# Fitting a minibinder to a Paragonimus dynein light chain

A lysine reaches out from a helix of the Paragonimus dynein light chain, offering both a positive charge and a long hydrocarbon stem. Beside that helix runs a strand with backbone available for hydrogen bonding. Together they frame the site for a 63-residue minibinder.

Target sequence: MAQQTKATIIKAEMSDEAQEDAVHTAAEALDRFQEVTEIPEFIKKEFDKKYGPSWHCIVGTNFCSYFTHLQECFIYFSLNGRDYLLFKTPATERLDA

Starting binder: RIRVRVDGEEVPPVVVLKDGNYYVDFQIRGVTFPIQIKEESRDEVVAILDVDGRVYRVVITKN

Structure prediction before any mutation:
């Protein structure tokens, strides 16, 4: 089967498997939802299920978030003309060092 | 102009423009979220943020 989606990984701090999951999940969201506002919610929820909370997802164009100093894992990628930032924070309420 | 809406309600961000990037800080329940948006951005940025188990939908727009 020919490649159905085409994504460009811009920056990532996660396993190759998790990176593929992120792109696949975003592509699935695009097939399911017309509203942009539903896409990041779907992605966040799927990643919470598979990898545990707390994931956060941002969708737009020409943005960059610097939550990277607060999280363990993230991926920043482009798919179908939109940019996606998906990242996990472990214990946001307690910062012990 | 940068506007931030959290679950549809407008909140006042702190915005700094530096080196072609808008550094946008806004708060949800006392937690500050920094987002960087490039000056050339013309689309909405939609964020789903989890704050202590509560999920917030944030829409950031630039004029």

Every structure and binding effect here is computed, so treat each as a plausible estimate rather than a measurement.

In the starting model, binder strand 5 pairs with the target strand at C57 and V59, while binder strand 4 follows the target loop around N62 and C64. Each mutant is compared with the parent sequence, meaning the best design so far. All substitutions are in the binder.

## R42L, A47S and D50V

Problem: Loop residue R42 has no lasting target contact. On strand 5, A47 rests against target I58, while D50 forms a salt bridge with target K44, touches S54 and makes a backbone hydrogen bond to H56. True or false: R42L, A47S and D50V together change predicted binding very little.

Solution: False; predicted binding deteriorates sharply, and the parent sequence stays. The mutant cannot be placed reliably on the target. Losing the salt bridge may contribute, but the three effects cannot be separated.

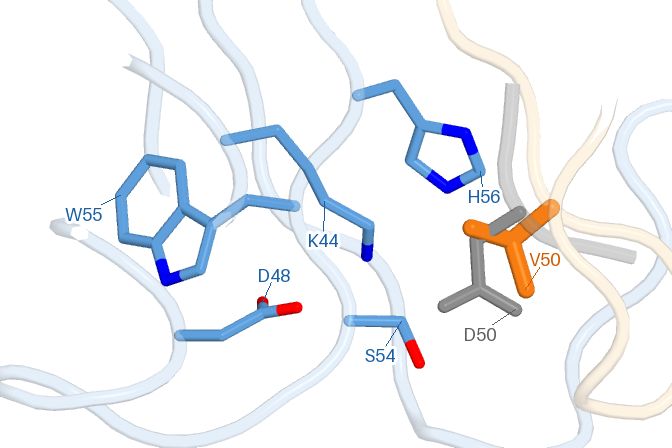
D50V beside target K44, D48, S54, W55 and H56, with the old side chain gray, the new one orange and target residues blue. Throughout, dashed lines are the polar contacts of just the one model drawn; the description keeps to bonds found in a majority of the models.

## D43E

Problem: D43, in a binder loop, hydrogen-bonds to target T61. Is D43E a gain, a loss or neutral for binding?

Solution: Neutral, by prediction, so D43 stays. The longer glutamate only grazes T61, suggesting that the hydrogen bond contributes little.

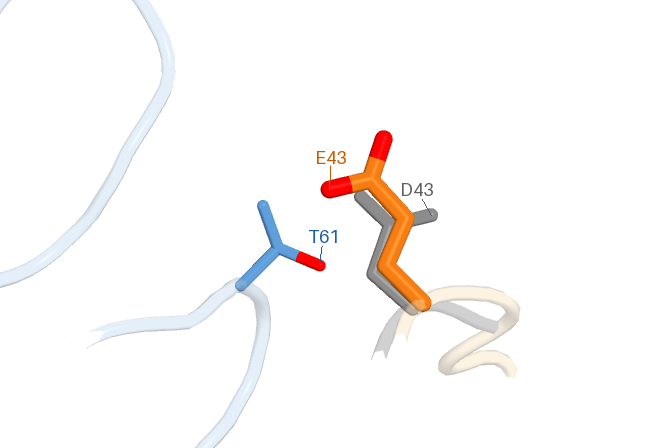
D43E next to target T61.

## D50F and V55I

Problem: D50 pairs its charge with target K44, and V55 on strand 6 leans against the same lysine. What's the verdict on D50F with V55I?

Solution: Unfavourable, with much weaker predicted binding, and neither is kept. No dependable bound arrangement emerges. Phenylalanine removes the charge and adds bulk, either of which could hurt, though V55I may share the blame.

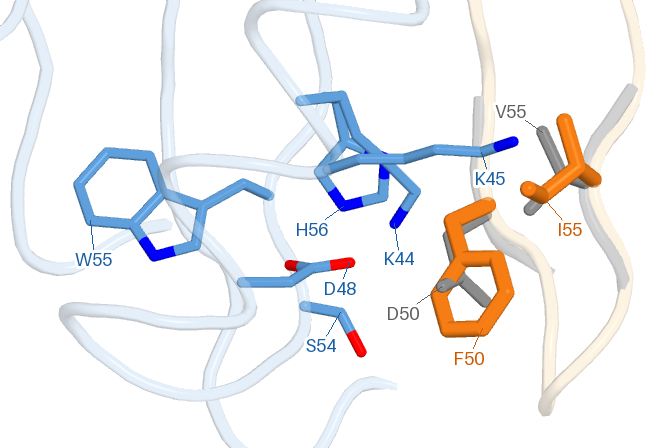
D50F and V55I overlaid on the parent sequence's pose, with target K44, K45, D48, S54, W55 and H56.

## K38R

Problem: K38 on strand 4 lies against target N62, and their backbones hydrogen-bond. True or false: K38R makes little difference to modelled binding.

Solution: True, and the parent sequence stands. Arginine keeps the same contacts, as one might expect when one long, positive side chain replaces another and the hydrogen bond belongs to the backbone.

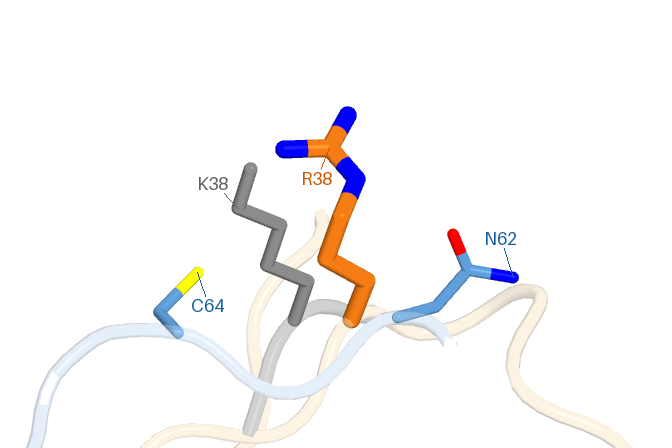
K38R with target N62 and C64.

## L49N

Problem: L49 on strand 5 sits against target H56. Would you label L49N a gain, a loss or neutral?

Solution: A large predicted loss, so leucine stays. The mutant has no trustworthy placement to inspect. Leucine probably gives the histidine ring a nonpolar cover that polar asparagine cannot supply.

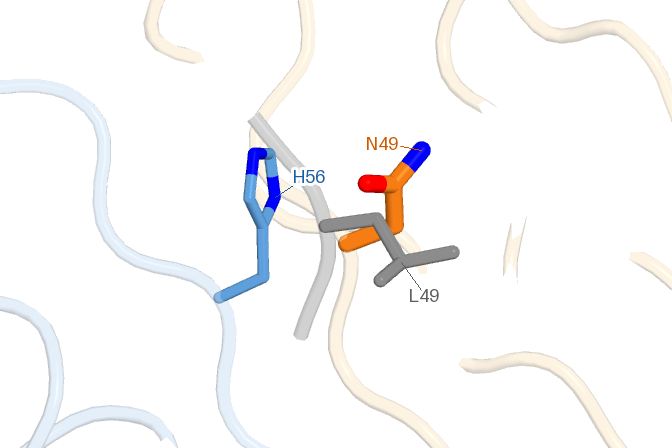
L49N beside target H56.

## V45I and V59I

Problem: V45 on strand 5 contacts target F63, while the binder's V59 on strand 6 has no consistent target partner. How do V45I and V59I fare?

Solution: Favourably: predicted binding improves, and both enter the parent sequence. I45 still meets F63, and I59 just reaches target T37. The extra carbon at each position may fill space better, although either substitution could account for the gain.

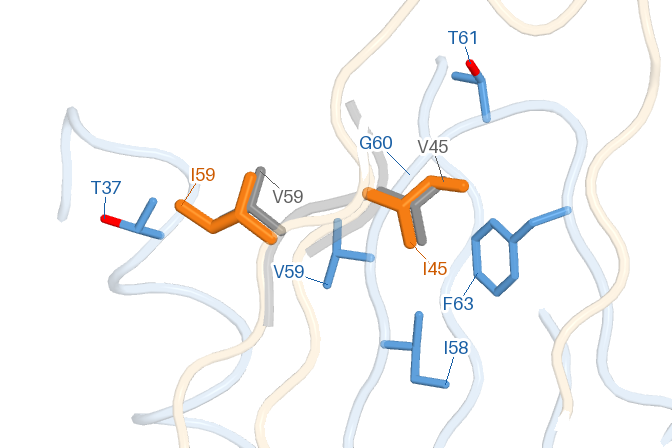
V45I and V59I with target T37, I58, V59, G60, T61 and F63.

## I35G and V46I

Problem: I35 on strand 4 nestles against target I58 and F63. V46 on strand 5 touches target T37 and P40 and pairs backbones with target V59. True or false: I35G with V46I leaves binding about the same.

Solution: False; modelled binding weakens, and both are dropped. I46 keeps its contacts and adds target V36, but G35 loses its hydrophobic partners and merely brushes target Y66. Glycine plausibly leaves a cavity and loosens the strand, though its effect is not isolated.

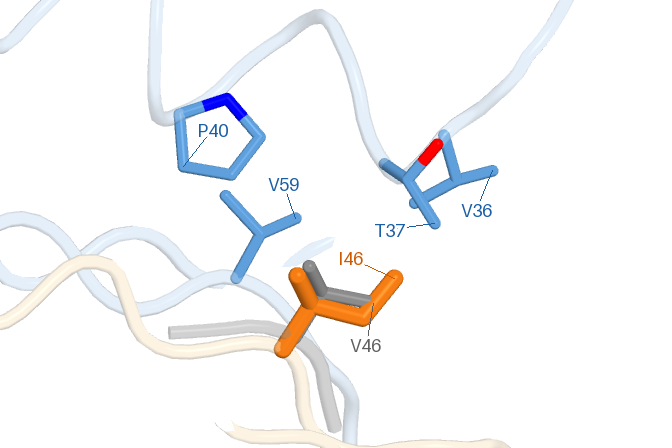
V46I among target V36, T37, P40 and V59.

## V46Q and D50T

Problem: V46 meets target T37 and P40, while D50 holds the salt bridge to target K44. Is V46Q with D50T a gain, a loss or neutral?

Solution: A heavy computed loss, leaving the parent sequence unchanged. Q46 loses P40, and T50 trades the salt bridge for a hydrogen bond to K44 and gives up target S54. Both keep their backbone hydrogen bonds, which points to the side chains as the likely cause.

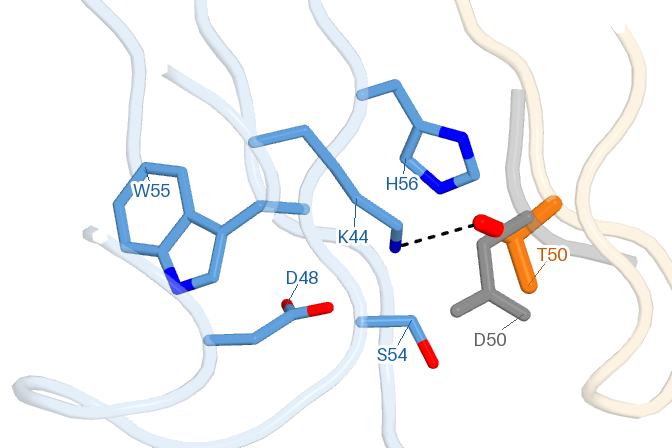
D50T near target K44, D48, S54, W55 and H56.

## P12E, I48V and D52N

Problem: I48 on strand 5 faces target P40, E41 and K44 and pairs backbones with C57. In the binder's loops, P12 has no stable target contact and D52 skims target T92. What's the verdict on P12E, I48V and D52N?

Solution: Neutral. Predicted binding is essentially unchanged, and none is kept. V48 preserves isoleucine's contacts, E12 finds no partner, and N52 lightly touches target R94. Isoleucine's extra carbon appears dispensable here.

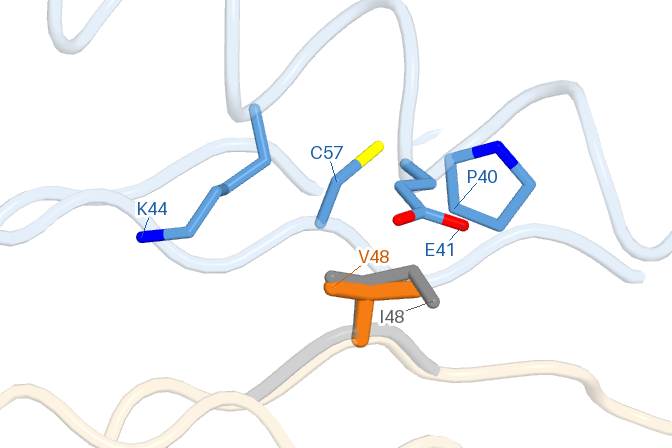
I48V with target P40, E41, K44 and C57.

## I35R and I37Q

Problem: On strand 4, I35 contacts target I58 and F63, and I37 grazes target N62 and F63. True or false: I35R with I37Q hardly affects binding.

Solution: False; predicted binding falls steeply, so both isoleucines stay. R35 retains I58 but loses F63, Q37 makes no lasting contact, and binder L49 comes away from target H56. Polar groups probably suit this hydrophobic patch poorly, and the disturbance seems to spread.

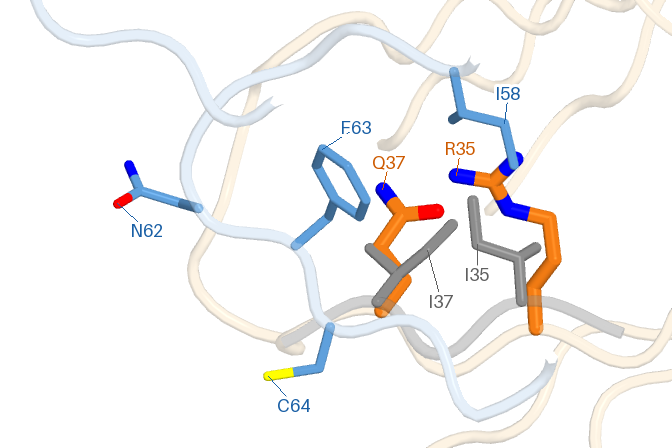
I35R and I37Q beside target I58, N62, F63 and C64.

## V46E

Problem: V46 tucks against T37 and P40 on the target helix. Does V46E count as a gain, a loss or neutral?

Solution: A predicted loss, and valine stays. Glutamate keeps T37 and the backbone bond to target V59 but, like glutamine, loses P40. The proline ring likely prefers a branched, nonpolar neighbour, since valine and isoleucine both maintain that contact.

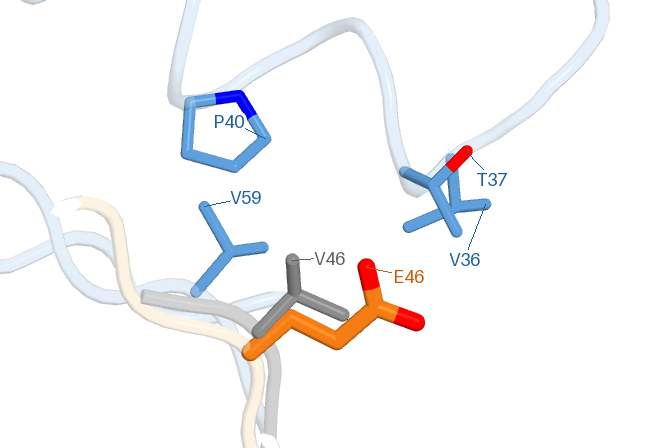
V46E among target V36, T37, P40 and V59.

## I48A

Problem: I48 lies against P40, E41 and K44 on the target helix. How does I48A fare?

Solution: Favourably: computed binding improves, and A48 joins the parent sequence. Alanine gives up K44 but keeps P40, E41 and the backbone bond to target C57. Meanwhile, binder V46 gains side-chain contact with target V36 and V59, and binder I59 settles onto target T37. A smaller residue may let the sheet sit closer to the helix, with the earlier trim to valine perhaps too modest to help.

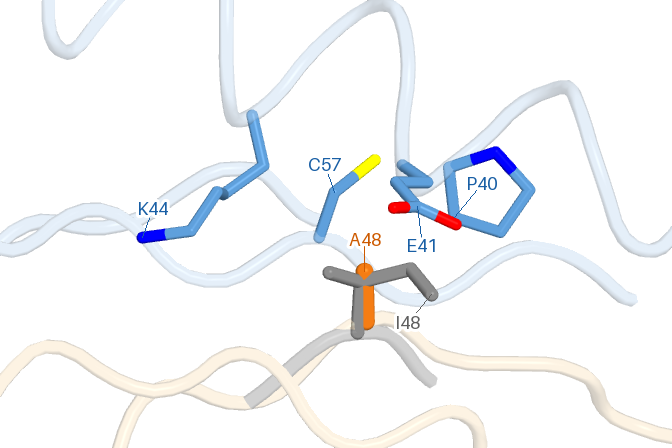
I48A with target P40, E41, K44 and C57.

## K38S, S41A and D43E

Problem: K38 pairs backbones with target N62, loop residue S41 brushes target T61 and N62, and D43 hydrogen-bonds to T61. True or false: K38S, S41A and D43E together barely shift predicted binding.

Solution: True, so the parent sequence stands. S38 and A41 keep their predecessors' contacts, E43 loses the hydrogen bond, and binder I35 picks up contact with target I58. These three positions seem to ask little of their side chains.

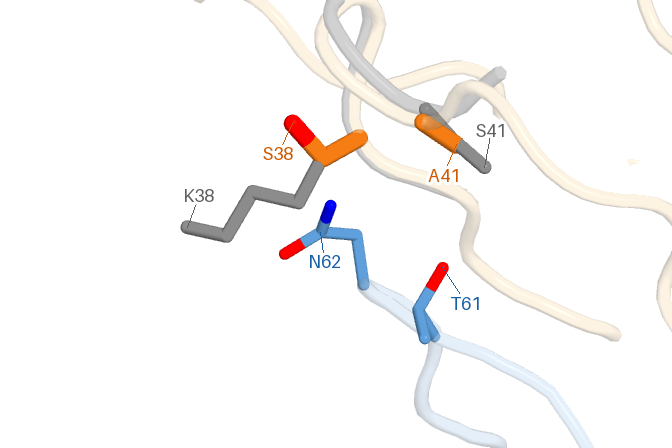
K38S and S41A next to target T61 and N62.

## T32V, A47W and A48L

Problem: T32 on strand 4 has no regular target partner, A47 touches target I58, and A48 meets target P40 and E41. Are T32V, A47W and A48L together a gain, a loss or neutral?

Solution: A large modelled loss, and all are discarded. V32 remains unengaged. W47 hydrogen-bonds to target H56 and contacts I58, F67 and F87, L48 reaches target K44, and binder R57 bonds to the backbone of target T37. Yet the contacts that binder V46 and I59 gained with I48A disappear. Bulk at 47, 48 or both probably wedges the surfaces apart, a reminder that new contacts need not mean a better fit.

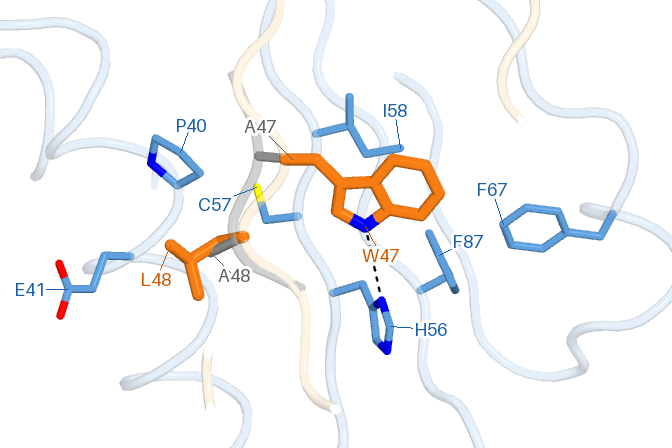
A48L and A47W with target P40, E41, H56, C57, I58, F67 and F87.

## D50P

Problem: D50 engages target K44, S54 and H56, but also sits near the like charge of target D48. What's the verdict on D50P?

Solution: Unfavourable, with far weaker binding expected, so D50 stays. Proline touches target K44, W55 and H56 but loses both the salt bridge and the backbone hydrogen bond. It has no amide hydrogen to donate and suits strands poorly. Still, every replacement tried here removes the negative charge, making that a plausible common cause.

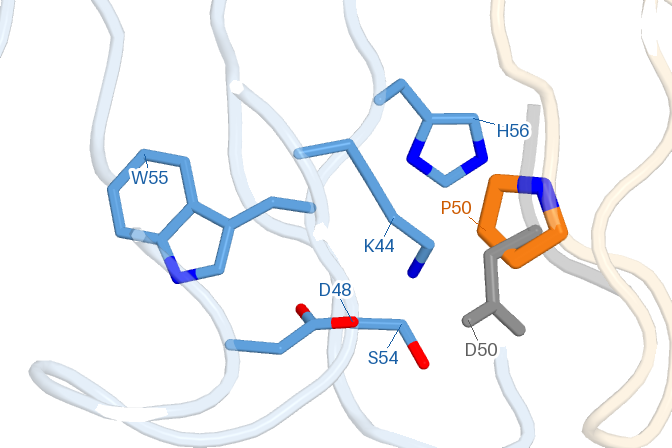
D50P near target K44, D48, S54, W55 and H56.

## S41A, V55T and K62P

Problem: S41 skims target T61 and N62, V55 rests against target E41 and K44, and binder loop residue K62 has no persistent target contact. True or false: S41A, V55T and K62P change binding very little.

Solution: False; predicted binding improves, and all three enter the parent sequence. T55 contacts target K44 and K45, A41 grazes N62, and P62 stays unengaged, while binder D43 loses its bond to T61. Threonine may suit the charged helix surface better than valine, but the contacts do not establish which substitution helps.

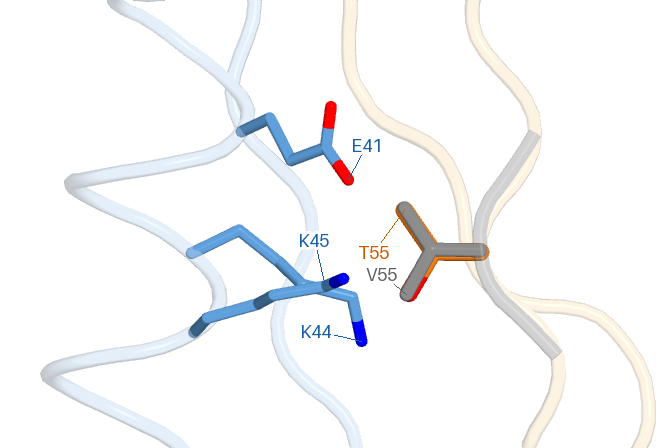
V55T beside target E41, K44 and K45.

## F33M and R57L

Problem: F33 on strand 4 lightly touches target H56, and R57 on strand 6 forms a salt bridge with target E41. Would you call F33M with R57L a gain, a loss or neutral?

Solution: Neutral in the prediction, and neither is adopted. M33 meets target L95, while L57 loses the salt bridge and only brushes target T37. Binder D43 regains its bond to target T61, but binder V46 and I59 lose side-chain contact with target V59 and T37, respectively. These changes may cancel, or each may be minor.

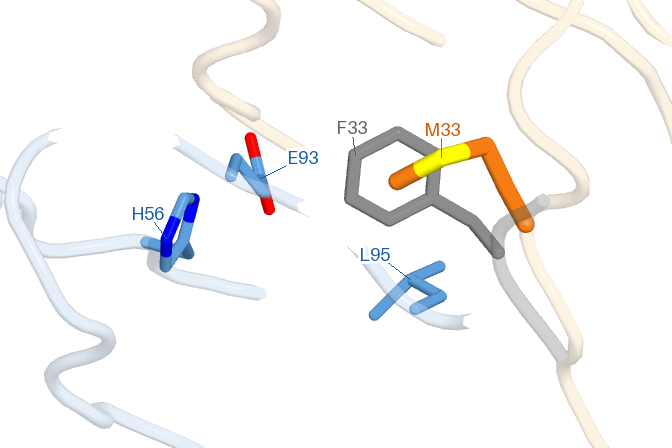
F33M with target H56, E93 and L95.

## What this target wants from a binder

The best design of the series carries S41A, V45I, I48A, V55T, V59I and K62P. It is predicted to bind far better than the start, with a confidently modelled interface.

Final binder: RIRVRVDGEEVPPVVVLKDGNYYVDFQIRGVTFPIQIKEEARDEIVAALDVDGRTYRVIITPN

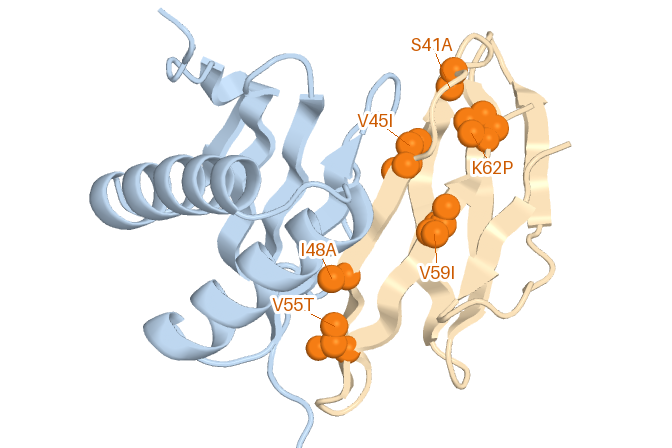
The final complex, with the target pale blue, the binder pale orange and side chains that differ from the start as orange spheres.

The predictions favor backbone pairing as the foundation: binder positions 46 and 48 with target V59 and C57, and positions 36 and 38 with target C64 and N62. Around that pairing they favor nonpolar side chains, with binder I35 and I45 against target F63, V46 against target P40, L49 against target H56 and I59 against target T37.

Positions 47 and 48 fare best as small alanines. Position 50 fares best as aspartate, paired with target K44 despite the nearby target D48, and threonine at 55 is compatible with the target's neighbouring lysines. Positions 38 and 43 tolerate the alternatives tried.

The predictions discourage polar replacements at 46 and 49 and proline at 50. Combined substitutions also argue, less directly, against glycine or arginine at 35, added bulk at 47 and 48, and removing the charge at 50.